# Mutations in a minibinder against YjaB

The target was the putative N-acetyltransferase YjaB from Pseudomonadota: MKHAHGATVRAYSDTADRMQLAEIWLDASRIGHPFLTEEDLLAQQAKVRDVYLPQAENWVAEIDGKPAGFIGLIDNFIGGLFVAPAAHGHGLGKALVLHAAKLKGALEVEVYADNLSAVAFYQRMGFVELLRHAHDDEGRPLEVIRMRRAA

The starting binder was: MSEEAREVLEELKEFLRENPEGEIAEMSAWLFNKIREYAEELKKELSEEQREKLEIFLDFSRVYFGSQY

Predicted starting complex, target first:
């Protein structure tokens, strides 16, 4: 489903997309990872480019034939959803989530509770809270919400 | 080790045996979420090679976690 003229969703192509998606990951993550230095983000970007993008199930949202966002899936769990900041406001996050729902049925995701825009986005997409953890995967006291969208 | 942690350990070992390249795209959501929950208990029962692969899966979760929309 598309919300903007020219937006499409397609499968990740390792030969075409690896560099561009790593750049999208970096640009989006500067906003969402306030605890990481620029040097840490660049080191993680290299892992995303060389290790994680080739090994995960990824779907790419394009605007005018250019990658502008992607979703990484582990079965029906959304491992991550990244939209280039310059492409915000074009419905790409919605398009990616609806594409994943078409493929997988029910979906689950985890988001930081303090990431209010992400929580609101997933609520608008029909996700509801299942449970909360007081700490993140690294043990920091950052509350994480597990949310689920029914098929 | 709890009974559930033992079940997760057995499933992780089977996954690693069946998927020697260790691609996370082949992992079920159930197993992915459970290895995160029981990570410290699992590490105690894994070989060095298996622990290294587990760390790659956990690091994947940490890097991809937190949608940036």
């Amino acid at each position: 489903m598309k919300h903007a003229h020219g937006a499409t969703v397609r499968a990740y192509s390792d030969t075409a997309d690896r560099m561009q998606l790593a750049e999208i990951w970096l640009d989006a993550s500067r906003i969402g990872h306030p605890f990481l230095t620029e040097e840490d983000l660049l080191a993680q970007q290299a892992k995303v480019r060389d290790v994680y993008l080739p090994q995960a199930e990824n779907w790419v949202a394009e605007i005018d034939g250019k990658p502008a966002g992607f979703i990484g899936l582990i079965d029906n769990f959304i491992g991550g959803l990244f939209v280039a900041p310059a492409a915000h406001g074009h419905g790409l996050g919605k398009a990616l989530v609806l594409h994943a729902a078409k493929l997988k049925g029910a979906l689950e995701v985890e988001v930081y509770a303090d990431n209010l825009s992400a929580v609101a986005f997933y609520q608008r997409m029909g996700f509801v809270e299942l449970l909360r953890h007081a700490h993140d995967d690294e043990g920091r006291p950052l509350e994480v919400i597990r949310m689920r969208r029914a098929a | 080790m709890s009974e559930e942690a033992r079940e997760v350990l057995e499933e992780l070992k089977e996954f690693l045996r069946e998927n020697p390249e260790g691609e996370i795209a082949e992992m079920s959501a159930w197993l992915f979420n459970k290895i995160r929950e029981y990570a410290e208990e699992l590490k105690k029962e894994l070989s060095e090679e298996q622990r290294e692969k587990l760390e790659i899966f956990l690091d994947f979760s940490r890097v991809y976690f937190g949608s940036q929309y």

Nothing was measured in the lab; every structure and outcome here was a computed prediction.

1. Upon I24L/S28M/S67N, the complex was predicted to form much less readily. In the starting binder, I24 rested against target A56 and I74, S28 only grazed the surface, and S67 hydrogen-bonded to target N115 and Y122. The variant could not be placed reliably, so the cause stayed unclear.

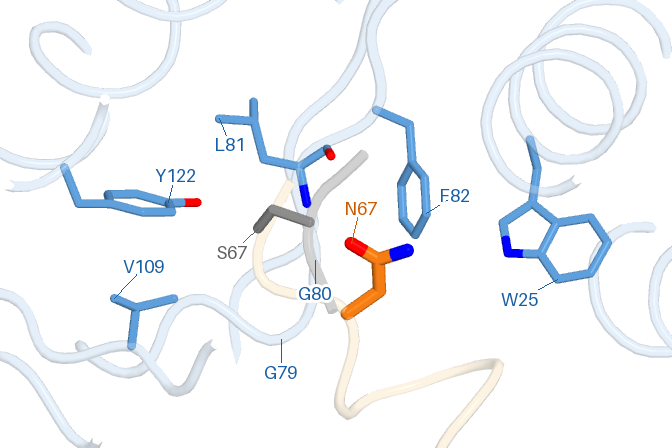
S67N overlaid on the earlier pose, with the old side chain gray, the new one orange and target residues, including L81, F82 and Y122, blue. In every panel, a dashed line is a polar contact in that particular model; the text goes by what most predictions agree on, which may be fewer bonds.

2. Our calculations indicated that G22A/A25L/G66P strongly disfavored complex formation. Binder A25 had made a backbone hydrogen bond with target Q55 and touched A56. Both glycines made little contact, but may have allowed loop conformations that alanine or proline would resist. No dependable structure emerged to check this.

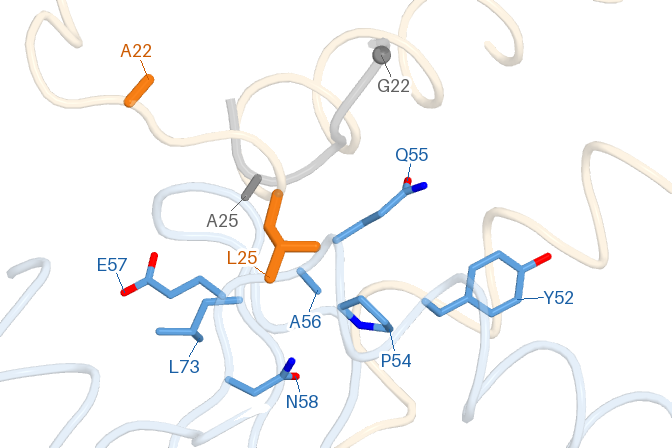
A25L and G22A on the earlier pose, near target Q55, A56 and E57.

3. I'd call A29S/N33H a predicted winner for binding, and it became the running best. Binder S29 kept the backbone bond to target D75 and added hydrogen bonds to D75 and N76. Where N33 had hardly reached the target, binder H33 lay against F77 and R146 and hydrogen-bonded to E108. Either new pairing with this polar patch could have helped.

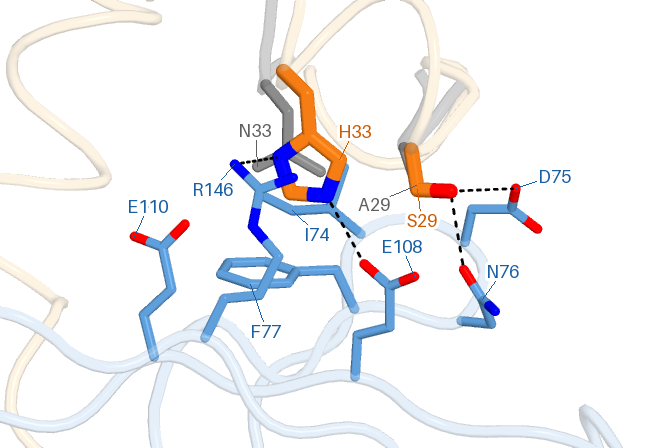
A29S and N33H with target D75, N76, F77, E108 and R146.

4. I24L/F60Y/Q68R likely made a tighter binder than the running best, by prediction, and was carried forward. Binder R68 kept glutamine's backbone bond to target L81 while reaching target W25 and hydrogen-bonding to target S29 and H33, as suits a long side chain tipped with donors. Binder Y60 gained target I74, G79 and a backbone-mediated bond to Y52; binder L24 added Y52 packing and a backbone bond to Q55. The credit could not be divided.

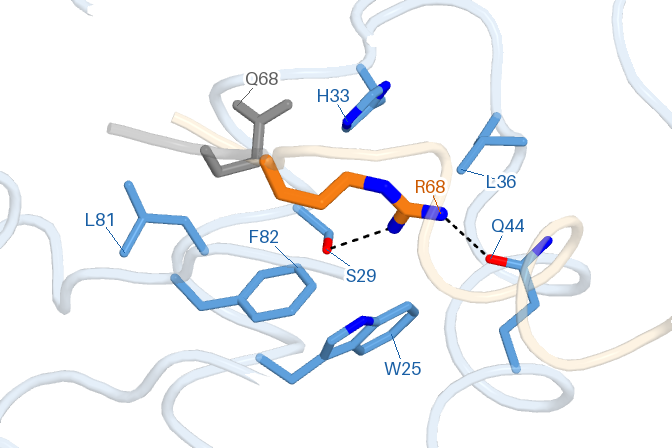
Q68R with target W25, S29, H33 and F82.

5. With H33L/Y60F/R68N, the binder was expected to bind less tightly. Binder L33 preserved the packing but could not hydrogen-bond to target E108, and the shorter N68 no longer reached target W25, S29 or H33. Binder F60 lost the bond to target Y52, and binder L24 lost its packing. New bonds to the target's backbone apparently did not compensate.

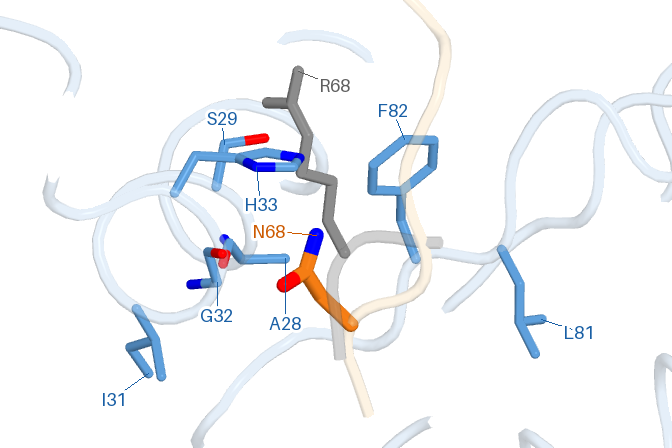
R68N with target A28, S29, G32 and H33.

6. Upon R36Y/Y69H, the modelled complex formed far less readily, with no trustworthy binding geometry. Binder R36 had formed salt bridges with target E110 and D137, which neutral tyrosine could not replace. Binder Y69 had leaned on target A118 and F121, a nonpolar surface that may suit histidine less well.

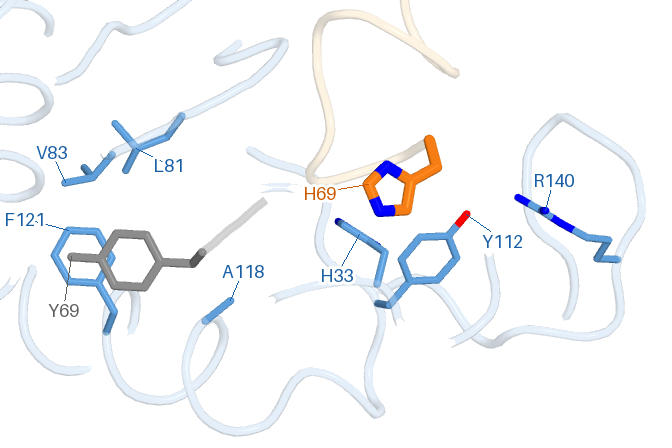
Y69H on the earlier pose, near target V83, A118 and F121.

7. Our calculations indicated that S28G/Y69F disfavored complex formation. Binder position 28 still only brushed target I74 and D75, while F69 kept target F121 and exchanged A118 for L81 and V83. These contacts did not explain the decline; extra loop flexibility from glycine was one possibility.

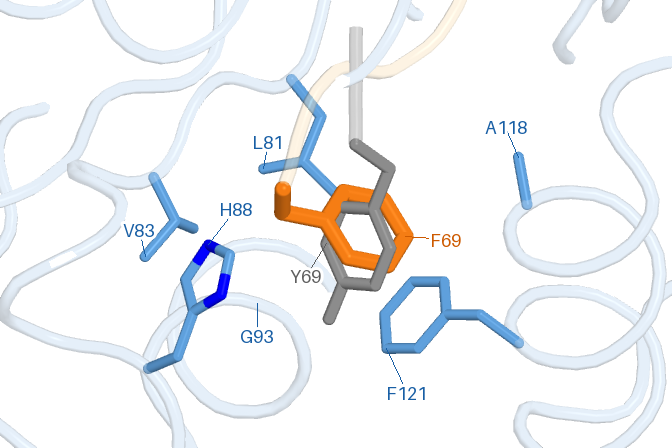
Y69F with target L81, V83, A118 and F121.

8. I'd call I56F/Y64W/F65L a predicted loser for binding. Binder F56 spread onto target V51 and Q55 but lost its backbone bond to Y52. Binder W64 exchanged target G72 for L53 and F70, and L65 left target Y112 for E110 and V144. The larger rings may have displaced other parts of the binder, since its L24 lost target A56 and I74, and its S67 lost the bond to Y122.

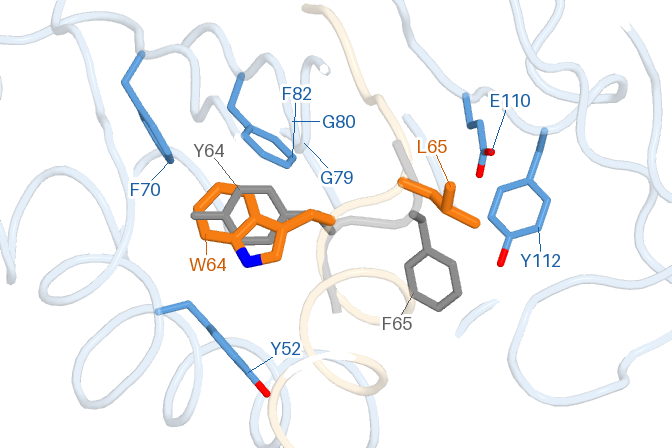
Y64W and F65L with target Y52, F70, E110 and Y112.

9. S29D/F32H/Y60E likely made a much looser binder than the running best, and the prediction settled on no clear pose. Binder D29 would have put a negative charge beside target D75. Binder F32 had covered target I74 and F77, and Y60 had met target Y52, I74 and G79, so more polar replacements plausibly suited those surfaces poorly.

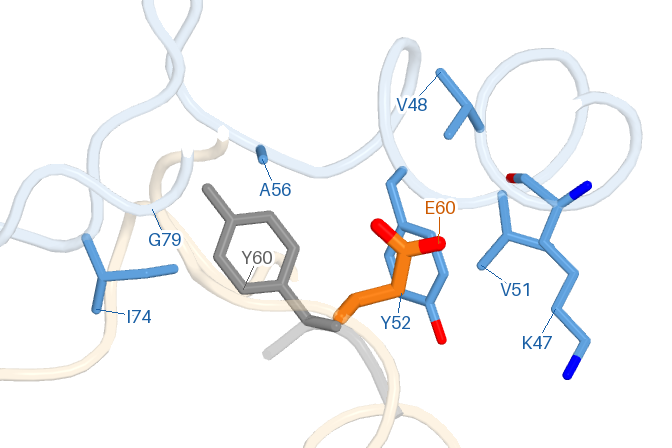
Y60E on the earlier pose, near target Y52, I74 and G79.

10. With R36Y/Y64V, the binder was expected to bind far less tightly, and its placement was uncertain. The charge pairing with target E110 and D137 was again removed. Small, branched valine also seemed unlikely to span the surface binder Y64 had covered, including target V48, Y52, G79 and F82.

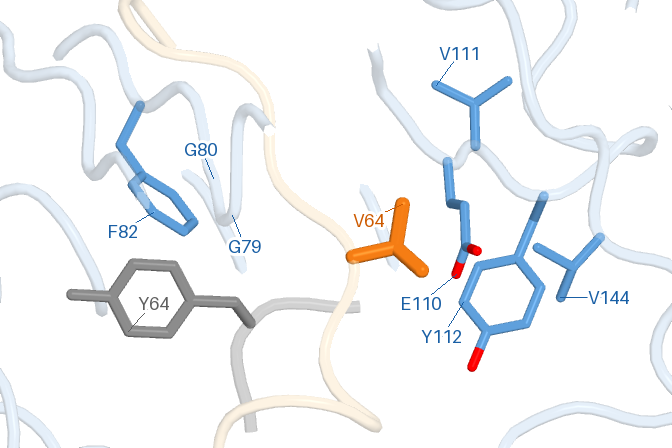
Y64V on the earlier pose, near target G79, G80 and F82.

11. Upon L24I/Y64L/S67V, the complex was computed to form much less readily. Binder L64 touched only target W25, abandoning the surface around V48 and Y52. Binder I24 lost the backbone bond to target Q55, and V67 traded the hydrogen bond with target Y122 for a backbone bond to N115. Insufficient reach at position 64 was a plausible contributor.

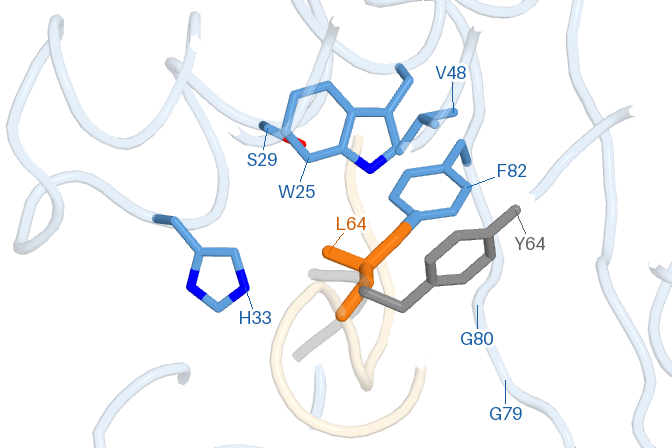
Y64L with target W25, V48, G79 and F82.

12. Our calculations indicated that A25M/F32D strongly disfavored complex formation, leaving no credible arrangement. Binder A25 had sat against target A56 and E57, where methionine may have been too large. Aspartate at binder position 32 would have offered a charge to target I74 and F77, hydrophobic residues better matched by a ring.

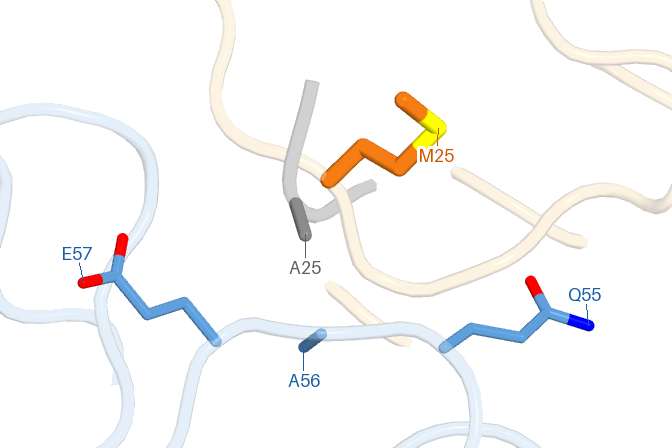
A25M on the earlier pose, near target Q55, A56 and E57.

13. I'd call A25H/Y60H/R68K a heavy loser for predicted binding. Lysine kept the charge of binder R68 but lacked the guanidinium group suited to bonding with target S29 and H33. The histidines added bulk beside target A56 and offered a smaller, more polar ring to target Y52 and I74. Without a reliable structure, these explanations remained guesses.

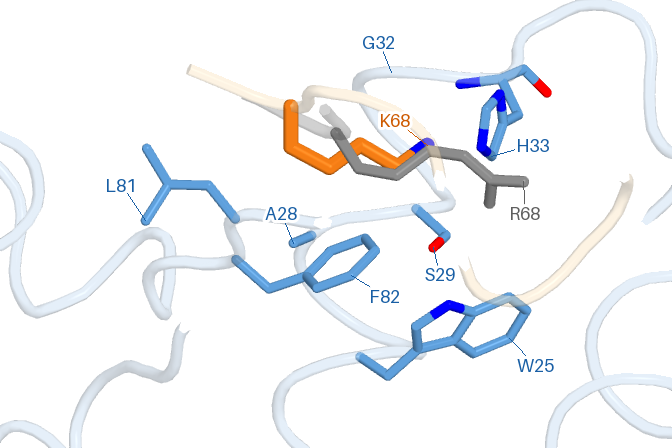
R68K with target W25, S29, H33 and F82.

14. Y60F/F65G likely made a looser binder than the running best, as modelled. Binder G65 gave up the packing on target Y112. As in trial 5, binder F60 lost the bond to target Y52, and binder L24 came away from target Y52, A56 and I74. The repetition suggested that tyrosine at 60 helped seat that loop.

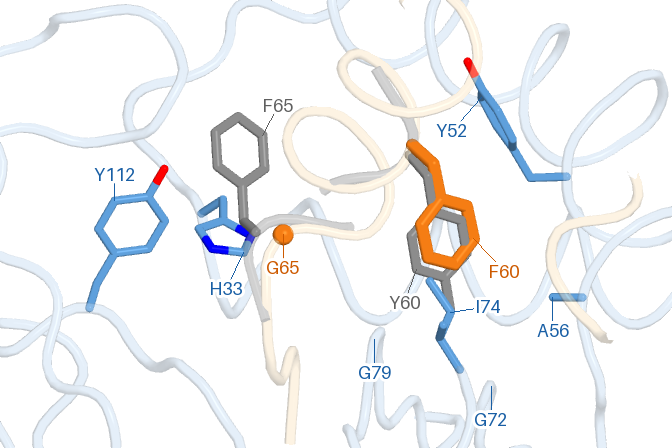
Y60F and F65G with target Y52, I74 and Y112.

15. With E23L/Y64M/S67A, the binder was expected to bind more tightly, and this became the running best. Binder L23 packed against target Q55, which glutamate had scarcely touched. Flexible, hydrophobic M64 kept target V48 and Y52 and reached W25 and F70, leaving the glycines and F82. Binder A67 lost target Y122 but bonded to N115 through its backbone, so the serine hydroxyl was dispensable in this combination.

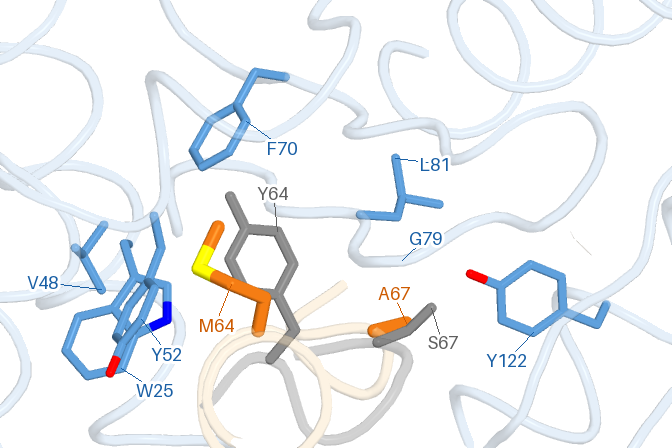
Y64M and S67A with target W25, V48, Y52, F70 and Y122.

16. Upon L24P/F32D/S61A, the complex was predicted to form far less readily and had no well-defined geometry. Proline, lacking an amide hydrogen, may have disrupted binder L24's backbone bonding to target Q55. Binder D32 again set a charge against target I74 and F77, and A61 lacked the hydroxyl that had bonded to target D137.

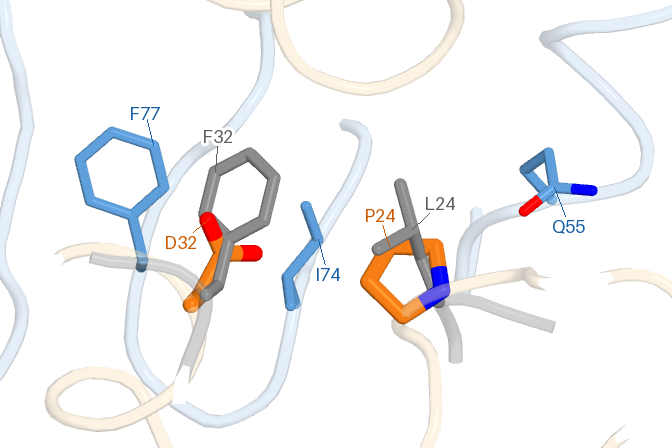
L24P and F32D on the earlier pose, near target Q55, I74 and F77.

17. Our calculations indicated that L24I/M64Y strongly disfavored complex formation. Binder I24 lost the backbone bonds to target Q55, echoing trial 11. Binder Y64 gained target L53 and N58 but lost W25, and binder A67 let go of target N115. Both restored residues had served in earlier running bests, so the size of the drop probably depended on the surrounding mutations.

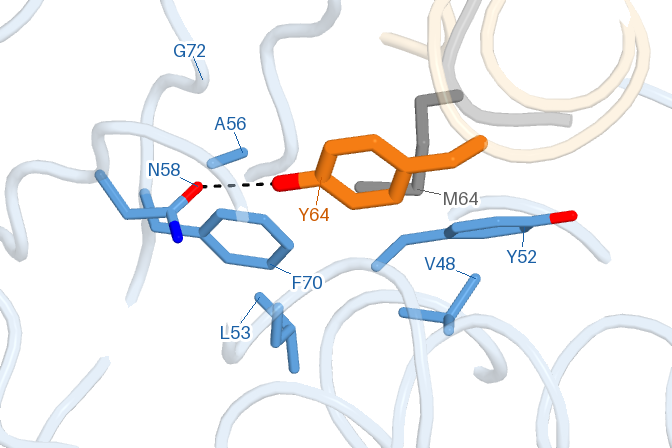
M64Y with target V48, Y52, L53, N58 and F70.

18. I'd call S29G/V63M/F65V a loser for computed binding. Binder G29 lost the side-chain bonds to target D75 and N76 and may have loosened its helix. Binder M63 lost target W25, while V65 moved from target E110, Y112 and V144 to F77 and G79. Its new backbone bond to G79 apparently did not offset the losses.

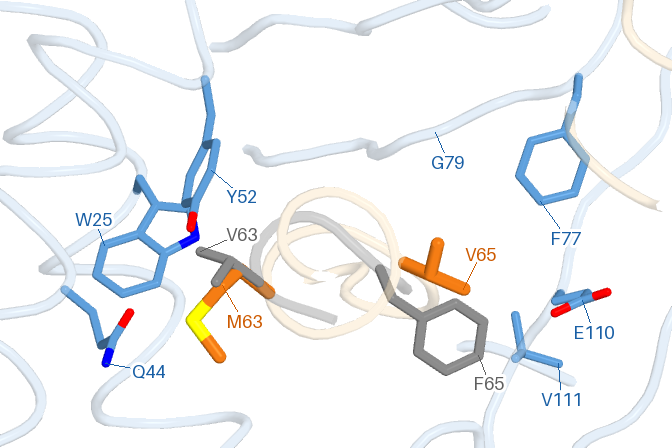
F65V and V63M with target W25, Q44, F77 and G79.

19. D59W/R62Y/F65W likely made a far looser binder than the running best, with no convincing predicted pose. Binder D59 had hydrogen-bonded to target Y52, R62 had lain against target E138, and F65 against target E110, Y112 and V144. Bulky aromatics may have crowded these sites while removing useful polar groups.

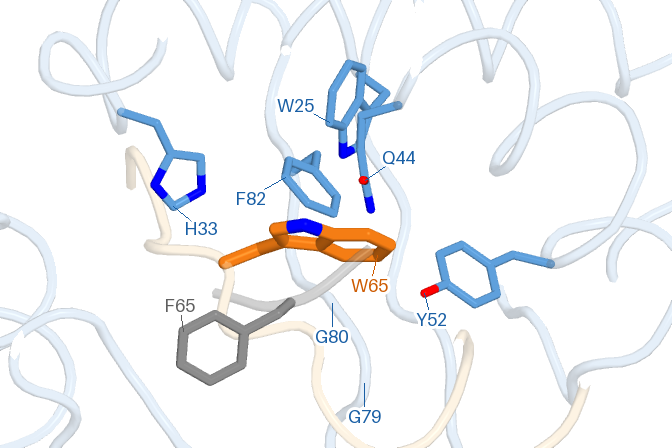
F65W with target W25, Y52, G79 and F82.

The best design overall came from trial 15. It carried E23L/I24L/A29S/N33H/F60Y/Y64M/S67A/Q68R and was predicted to bind far better than the start.

Its sequence was: MSEEAREVLEELKEFLRENPEGLLAEMSSWLFHKIREYAEELKKELSEEQREKLEIFLDYSRVMFGARY

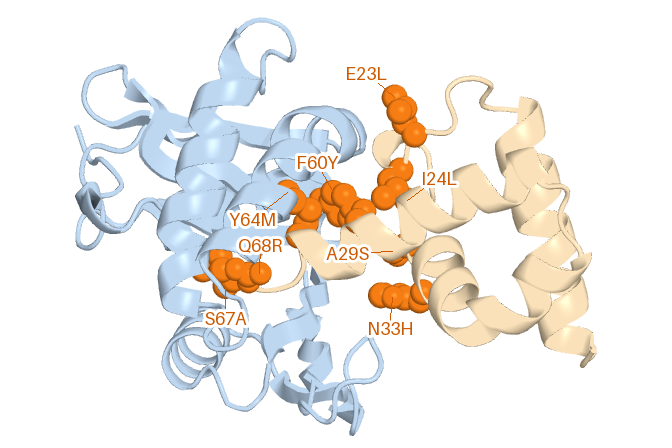
The final complex, with the target pale blue, the binder pale orange and side chains that differ from the start as orange spheres.

The predictions favored hydrophobic packing bordered by specific polar contacts, although mutations always came in groups and each positional preference was an inference. The packing came from binder F32 on target I74 and F77, Y60 on target Y52 and I74, and V63 and a long, flexible M64 around target W25 and Y52. In the binder's tail, the favored rings were F65 against target Y112 and Y69 against target F121.

Around these, the predictions favored binder L23, L24 and a small A25 along target Q55, with backbone bonding intact. They also favored hydrogen-bonding side chains at binder 29, 33 and 61, facing target D75, E108 and D137 respectively, and arginine at 36 for target E110 and D137. A small residue suited binder 67 near target N115, and arginine at 68 reached target S29 and H33. The changes to avoid, on these predictions, were acidic residues at binder 32 or 60, replacement of R36 or R68, short branched side chains at 64, proline in the contacting loops, and several bulky aromatics added together along the last helix and tail.